Side-chain replacements in a minibinder against oxoglutarate dehydrogenase inhibitor

Our target was oxoglutarate dehydrogenase inhibitor, with this sequence: MSDNSAASDVQVETTSVFRADLLKEMESGANATPATGSDVTPPSGSGMLVVKRGPNAGARFLLDRETITAGRHPESDIFLDDVTVSRRHAEFRLQDGSFEVVDVGSLNGTYVNREPRNSEVLSSGDEVQIGKFRLVFIEGSKS

The starting design was an 81-residue minibinder: QPFFAFFNFPGGKGLLFYAMLISFFEKYKDEEEDEFLYRLNELYDDIKEEFDLSEEERRLLREMFQEMREAYFEYRRRRQQ

This is the structural model for those sequences.
């Protein structure tokens, strides 16, 4: 339950991308207490990325538009503060009811389940790696 | 130095990018890894923003920059011996 301090450190050093409606409880949200955050399901028609490990572990990014950008550029929808991330690194695209990650010409590549991909349709539980960030995709579904 | 990809650029852009990379390497080769990689990513992204590159030209540029990254790691490895 002490992950709160890590989240606040991240906000001090970088442009925050947390949404207020997704932020703690964190506290409680709390890091090592999986039961507290275990039922985080995005709305139907949306997706979510959850940072699995690292300074932002437990951070959540809602995929609620047709295109969500990820990169080191401050205007990225998902700001990834890592020196090996390109400013415009990848995009998460909603297309025909499915979410797809597309590498948009990054220097160091985008990986899905440890394999380099130019693009890949995501299923819940897939792990996307961009730089040092490991993100788990969770699809909203109720059907 | 075998930045093979610059020979495949149409219209002389390969020579320009090669010269930029050599100048970059000479300026930053002794920087620590995080600083070098940050600056290399910035230059790569700057070129993509300033030049209207085709998809094939972007692929060639990426290869050139990946070769520079490996040259940096090799240079640093030799210094540590």
């Amino acid at each position: 339950m002490s992950d709160n301090s890590a989240a606040s450190d991240v906000q001090v050093e970088t442009t925050s991308v947390f949404r207020a409606d997704l932020l703690k409880e964190m506290e409680s949200g709390a890091n090592a207490t999986p039961a507290t955050g275990s039922d985080v399901t995005p709305p139907s028609g949306s997706g979510m990325l959850v940072v699995k490990r690292g300074p932002n572990a437990g951070a959540r990014f809602l995929l609620d538009r047709e295109t969500i950008t990820a990169g080191r550029h401050p205007e990225s929808d998902i700001f990834l503060d890592d020196v090996t991330v390109s400013r415009r690194h990848a995009e998460f695209r909603l297309q025909d009811g499915s979410f797809e990650v597309v590498d948009v010409g990054s220097l160091n590549g985008t990986y899905v389940n440890r394999e380099p991909r130019n693009s890949e349709v995501l299923s819940s539980g897939d792990e996307v790696q961009i730089g040092k960030f490991r993100l788990v995709f969770i699809e909203g579904s109720k059907s | 130095q075998p930045f093979f990809a610059f020979f495949n650029f149409p219209g002389g852009k390969g020579l320009l990018f090669y010269a930029m990379l050599i100048s970059f390497f000479e300026k930053y080769k002794d920087e620590e890894e995080d600083e070098f990689l940050y600056r290399l990513n910035e230059l790569y992204d700057d070129i993509k923003e300033e030049f209207d590159l085709s998809e094939e030209e972007r692929r060639l540029l990426r290869e050139m920059f990946q070769e520079m990254r490996e040259a940096y790691f090799e240079y640093r490895r030799r210094r540590q011996q």

All the structures and binding effects that follow were computed predictions, not measurements.

1. The first candidate combined L37F and E42Y in the binder's second helix. L37 had only grazed target V83 and T84, while E42 lay against target R87 and formed a salt bridge with it. The pair likely disfavored complex formation, and heavily. No reliable bound arrangement emerged, perhaps because a charge pair was lost or the rings fitted poorly. The start remained the working design.

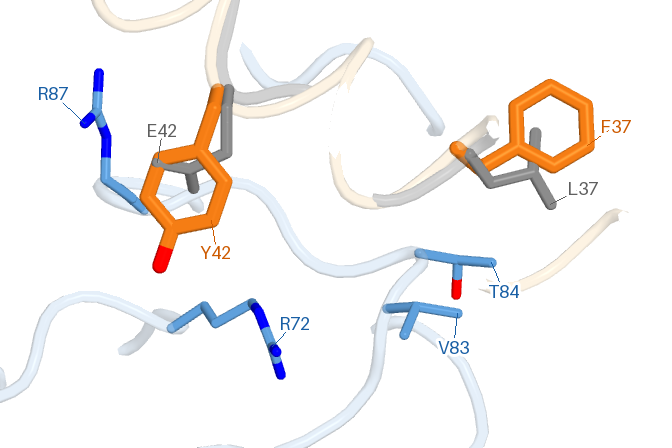
L37F and E42Y are overlaid on the earlier pose, with old side chains gray, new ones orange, and target R72, V83, T84 and R87 blue. Each close-up shows one of several predicted models, with close polar atoms joined by dashes; the discussion ignores those that don't recur across predictions.

2. Next came R62Y and F65Y in the third helix. Binder R62 had hydrogen-bonded to the backbone of target S106, and F65 had brushed target L107. With both tyrosines present, predicted binding appeared greatly diminished. The binder could not be placed with confidence. Tyrosine may have been unable to reproduce arginine's flexible reach to the backbone, though either replacement could have been responsible.

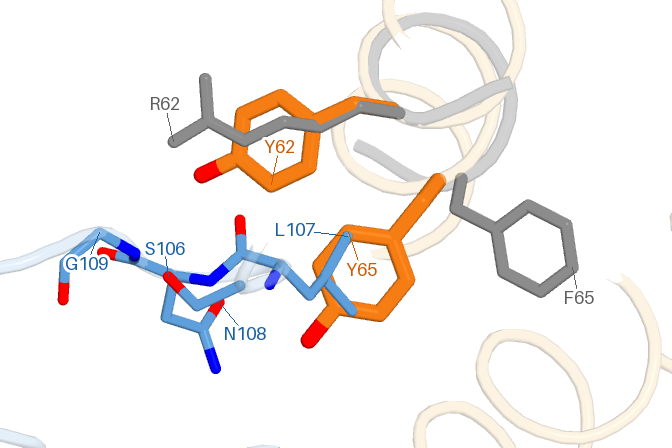
R62Y and F65Y are laid onto the earlier pose beside target S106, L107, N108 and G109.

3. N41L and R69Y changed a position in each of those helices. Binder N41 had hydrogen-bonded to target S86 and the V83 backbone, and binder R69 to target N108. The prediction classed this candidate as strongly affinity-reducing, and gave no dependable complex. Leucine resembles asparagine in size, but its side chain cannot form hydrogen bonds, so it may have left the target's polar loop unsatisfied. The tyrosine's share was unresolved.

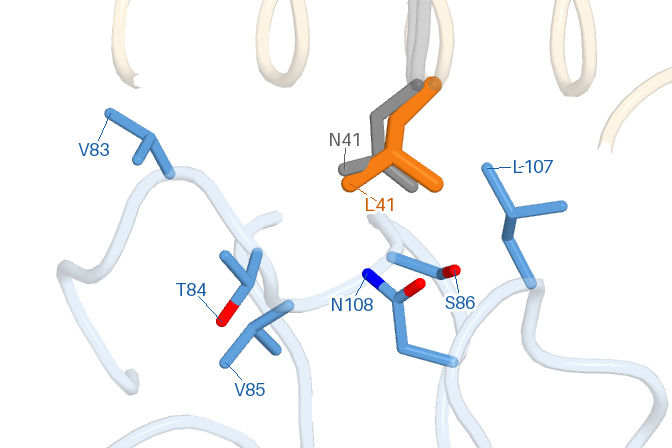
N41L is superimposed on the earlier pose among target V83, T84, V85, S86, L107 and N108.

4. Y38L and Y44H replaced two tyrosines in the second helix. Y38 had rested on target R72 and V83; Y44 had leaned on target S106 and L107 and hydrogen-bonded to the G105 backbone. This candidate was predicted to bind more strongly than the working design, and took its place. L38 kept the V83 contact and H44 the L107 contact. Binder E42 stopped packing against target R87, but it and binder D45 gained salt bridges to target R72. The smaller side chains may have let those acids approach the arginine.

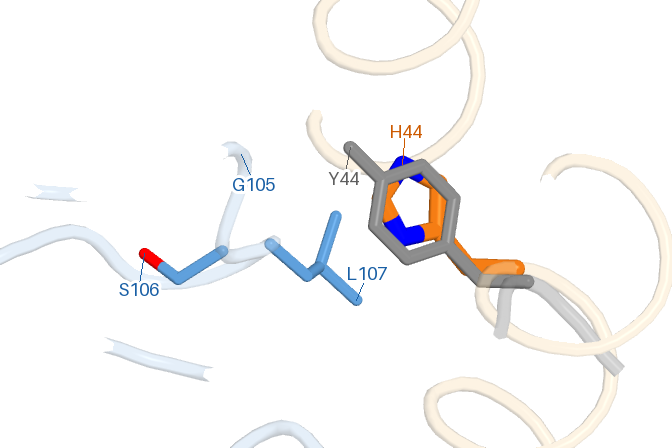
Y44H is shown with target G105, S106 and L107.

5. K48L and E49Q removed two charges farther along that helix. K48 had donated a hydrogen bond to the backbone of target G105, and E49 had paired with target R87. Under these replacements, modelled affinity moved sharply downward. No trustworthy pose remained. Leucine cannot supply lysine's hydrogen bond, nor glutamine a salt bridge, and either loss could have mattered.

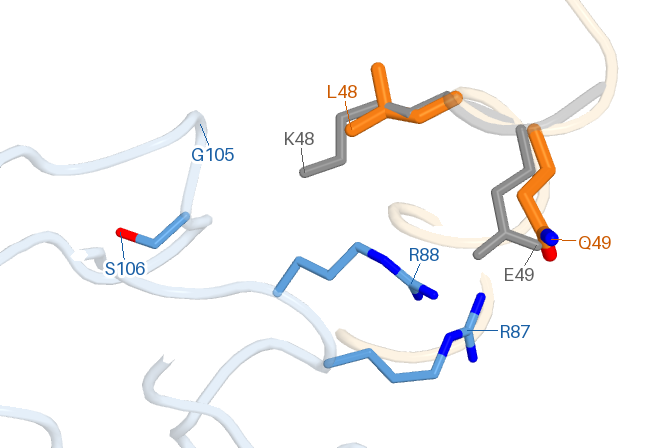
K48L and E49Q are overlaid on the earlier pose near target R87, R88, G105 and S106.

6. E42D shortened the binder acid that bridged target R72 and R87, while H44Y restored tyrosine where histidine touched target L107. Together they likely disfavored complex formation. Yet D42 kept both salt bridges, and Y44 retained L107 and recovered the hydrogen bond to the target G105 backbone. These contacts did not explain the decline.

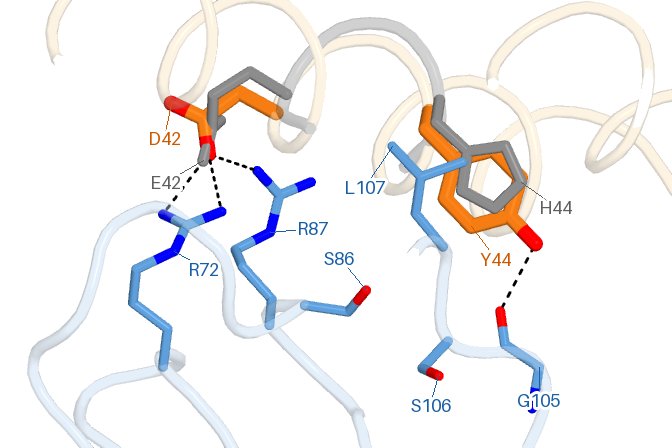
E42D and H44Y appear with target R72, S86, R87, G105, S106 and L107.

7. D45Y stood alone, in the second helix. Binder D45 had formed salt bridges with target R72 and R87, also nestling against R87 and hydrogen-bonding to its backbone. In the presence of D45Y, computed binding appeared severely diminished, with no credible placement on the target. A bulky, neutral ring probably could not stand in for a compact acid beside those arginines.

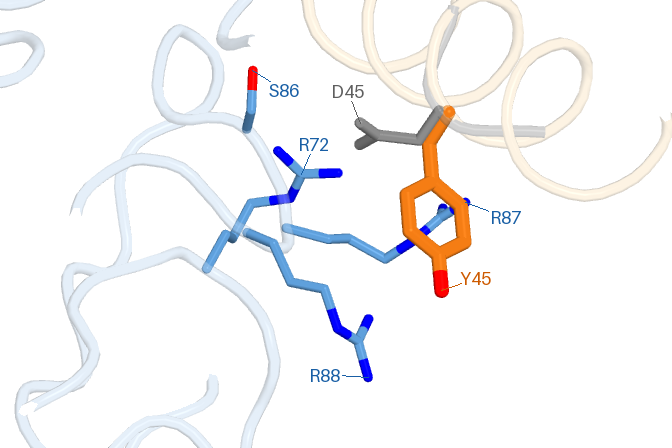
D45Y is laid onto the earlier pose with target R72, S86, R87 and R88.

8. R69Q and E70A altered neighbors in the third helix. R69 had hydrogen-bonded to target N108, whereas E70 had no lasting target contact. The candidate was classed as affinity-enhancing in the prediction and became the working design. Q69 preserved the N108 bond, and A70 likewise found no steady partner. A neutral amide apparently sufficed at position 69, but the unchanged contacts left the gain unexplained.

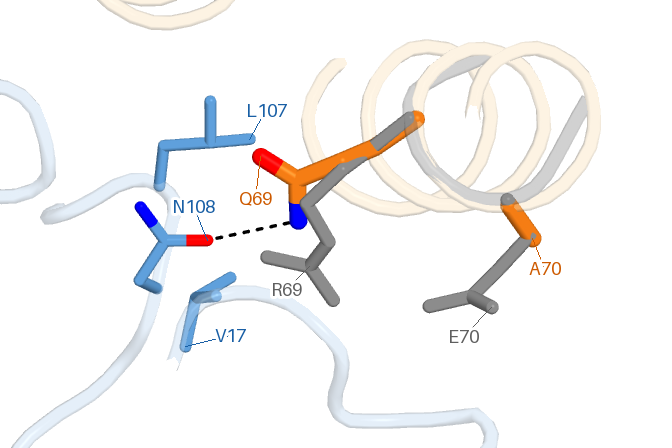
R69Q and E70A are shown near target V17, L107 and N108, with the old binder laid onto the new pose.

9. H44Y now came by itself, replacing the histidine that rested on target L107. This candidate was predicted to bind more weakly than the working design. Y44 added contact with target S106 and a hydrogen bond to the G105 backbone, and binder D34 reached target V83. However, binder N41 lost its hydrogen bonds to the backbone of target T84 and V85. The larger ring may have shifted the helix, gaining local contacts at the expense of more valuable ones nearby.

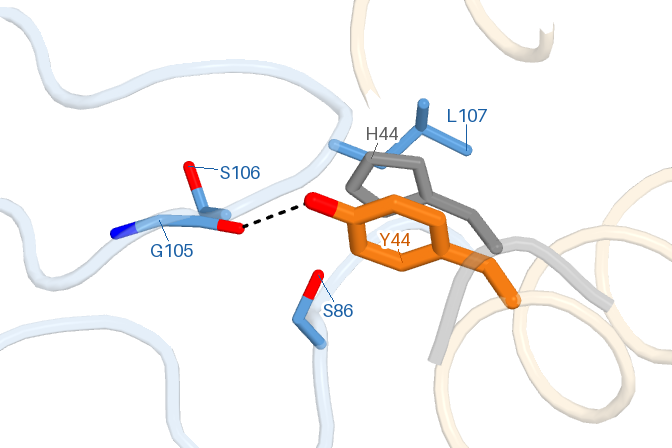
H44Y is drawn beside target S86, G105, S106 and L107.

10. L38E and R62E put an acid into each contacting helix. L38 had lain against target R72 and V83, and R62 had hydrogen-bonded to the backbone of target S106 and L107. Under this pair, expected affinity fell steeply, and the bound geometry became uncertain. Glutamate is a poor partner for valine and cannot donate hydrogen bonds to backbone carbonyls when charged, so both changes were plausible causes.

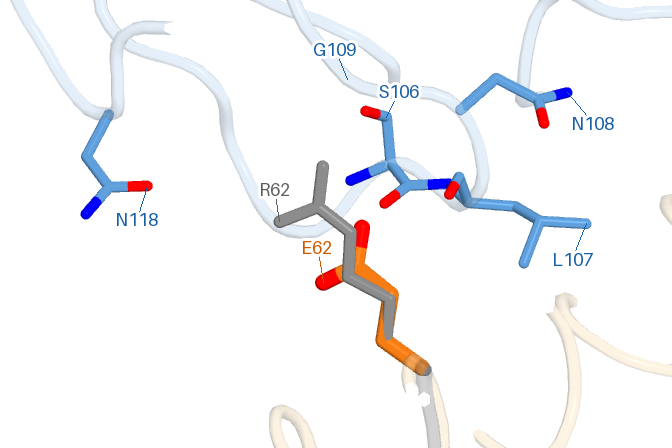
R62E is superimposed on the earlier pose with target S106, L107, N108, G109 and N118.

11. H44Y was then paired with D45E. Binder H44 had touched target L107; D45 had bridged to target R72, pressed against S86 and R87, and bonded to the R87 backbone. The combination likely disfavored complex formation by a wide margin. E45 merely rested on R87. The contact changes of candidate 9 recurred, binder L38 left target V83, and binder E42 settled against R87. Because H44Y alone had cost less, the longer acid probably added harm, at least beside tyrosine: charge alone seemed insufficient at position 45.

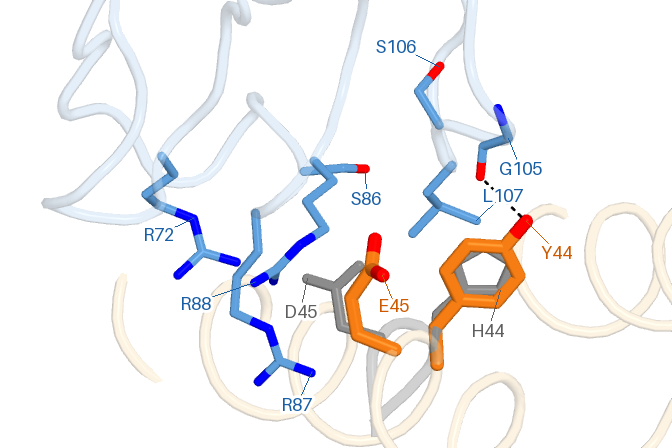
H44Y and D45E appear among target R72, S86, R87, R88, G105, S106 and L107.

12. E42K reversed the charge of the second-helix residue that paired with target R72 and R87. With lysine present, modelled binding appeared much diminished. K42 made neither salt bridge and only skimmed R87, consistent with repulsion from a positively charged patch.

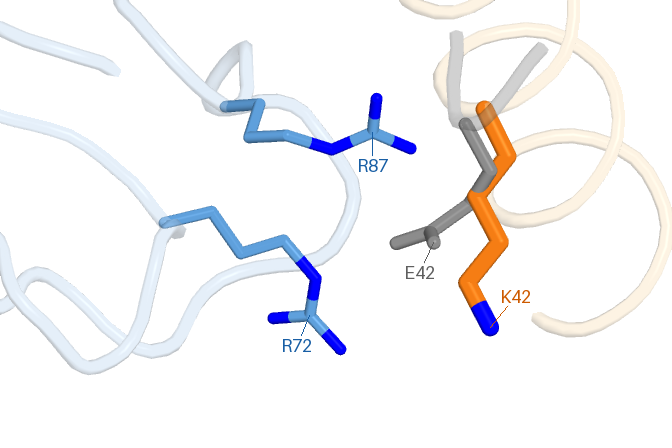
E42K is shown with target R72 and R87.

13. H44Y and A70E restored two starting residues. Binder H44 had contacted target L107, while A70 had no stable partner on the target. The predicted classification was affinity-reducing. Y44 again engaged target G105, S106 and L107, binder N41 again lost target T84 and V85, and E70 made no persistent contact. The resemblance to H44Y alone suggested that position 70 mattered little here.

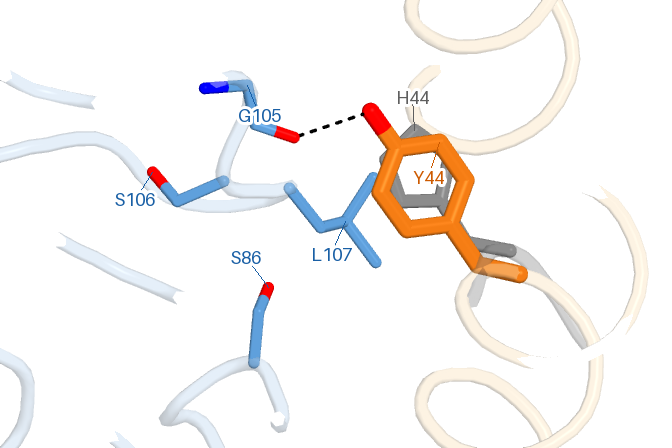
H44Y is pictured alongside target S86, G105, S106 and L107.

14. E33D shortened an acid early in the second helix that had just brushed target R19. This candidate was computed to bind about as strongly as the working design, and was not carried forward. D33 had no regular target contact, suggesting that the glancing encounter with R19 had contributed little.

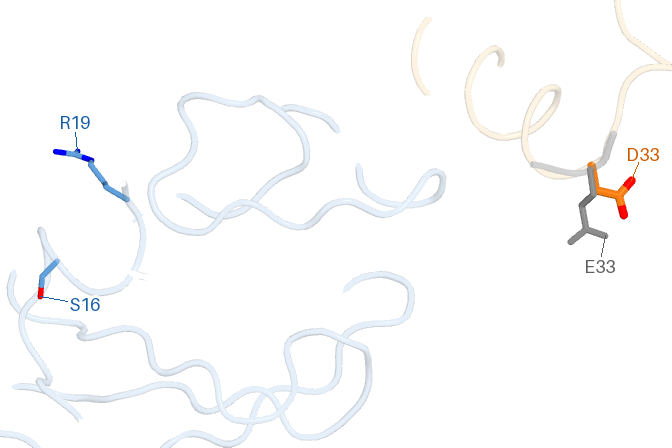
E33D is drawn near target S16 and R19.

15. L40I changed the branching of a second-helix side chain that by then only grazed target L107. Under L40I, predicted affinity moved upward, and this became the working design. I40 still made only slight contact, but binder Q69 now packed against L107. The benefit may therefore have been indirect, through a small adjustment of the helices around that leucine.

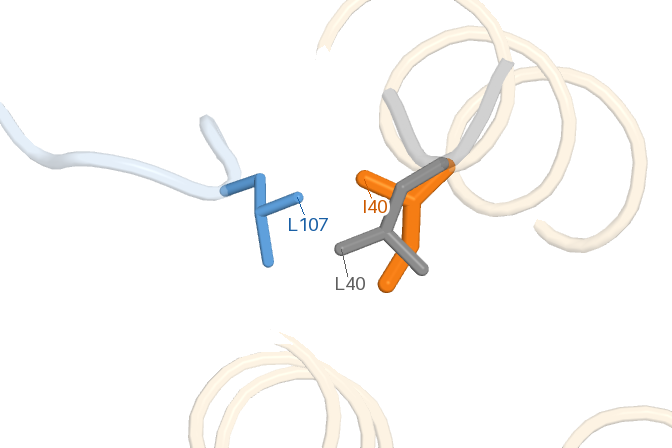
L40I is shown beside target L107.

16. F6A trimmed a binder loop residue with no sustained target contact, and E42D shortened the acid paired with target R72 and R87. The two likely left complex formation essentially unaffected, and the working design was retained. A6 gained no steady contact, while D42 kept both salt bridges. Position 42 seemed to tolerate either acid, which, together with candidate 9, pointed to H44Y as the likelier liability in candidate 6.

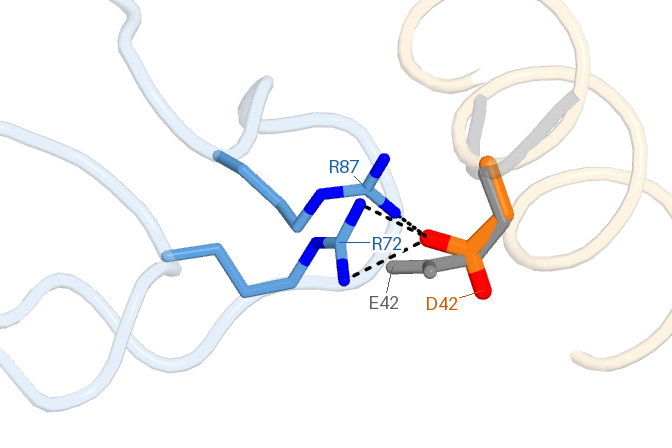
E42D appears with target R72 and R87.

The best design overall was candidate 15, carrying Y38L, L40I, Y44H, R69Q and E70A. It was predicted to bind far better than the start, through a confidently modelled interface.

Its sequence was: QPFFAFFNFPGGKGLLFYAMLISFFEKYKDEEEDEFLLRINELHDDIKEEFDLSEEERRLLREMFQEMQAAYFEYRRRRQQ

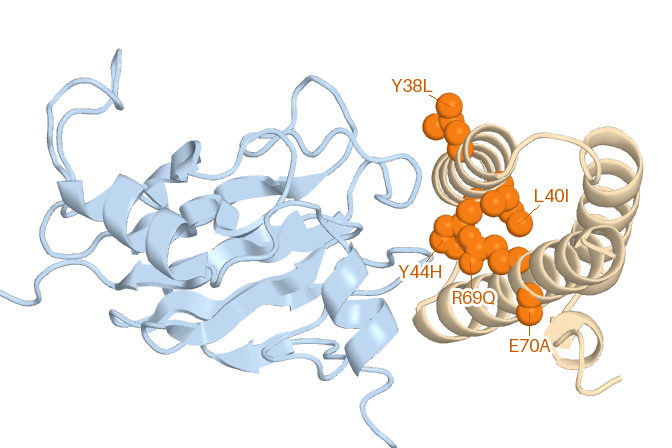
The whole final complex is shown with the target pale blue, the binder pale orange, and side chains that differ from the start as orange spheres.

So what did this target want? The predictions favored two helices presenting acids, hydrogen-bonding groups and modest packing surfaces to its loops. Target R72 and R87 were met by binder E42, D45, D46 and E49, with either acid apparently acceptable at 42 and the short aspartate preferred at 45. Binder N41 supplied a small amide to the target loop from V83 to S86. Binder K48, R62, Q66 and Q69 offered long polar side chains to the target stretch from G105 to N108. For packing, binder L38 covered target R72 and V83, while binder H44, R62, F65 and Q69 surrounded target L107, with isoleucine favored nearby at 40.

The predictions argued most directly against lysine at binder position 42 and tyrosine at 44 or 45, even though tyrosine at 44 made additional contacts of its own. They also discouraged giving up the hydrogen bonds of N41, K48 and R62, although that evidence came only from paired replacements.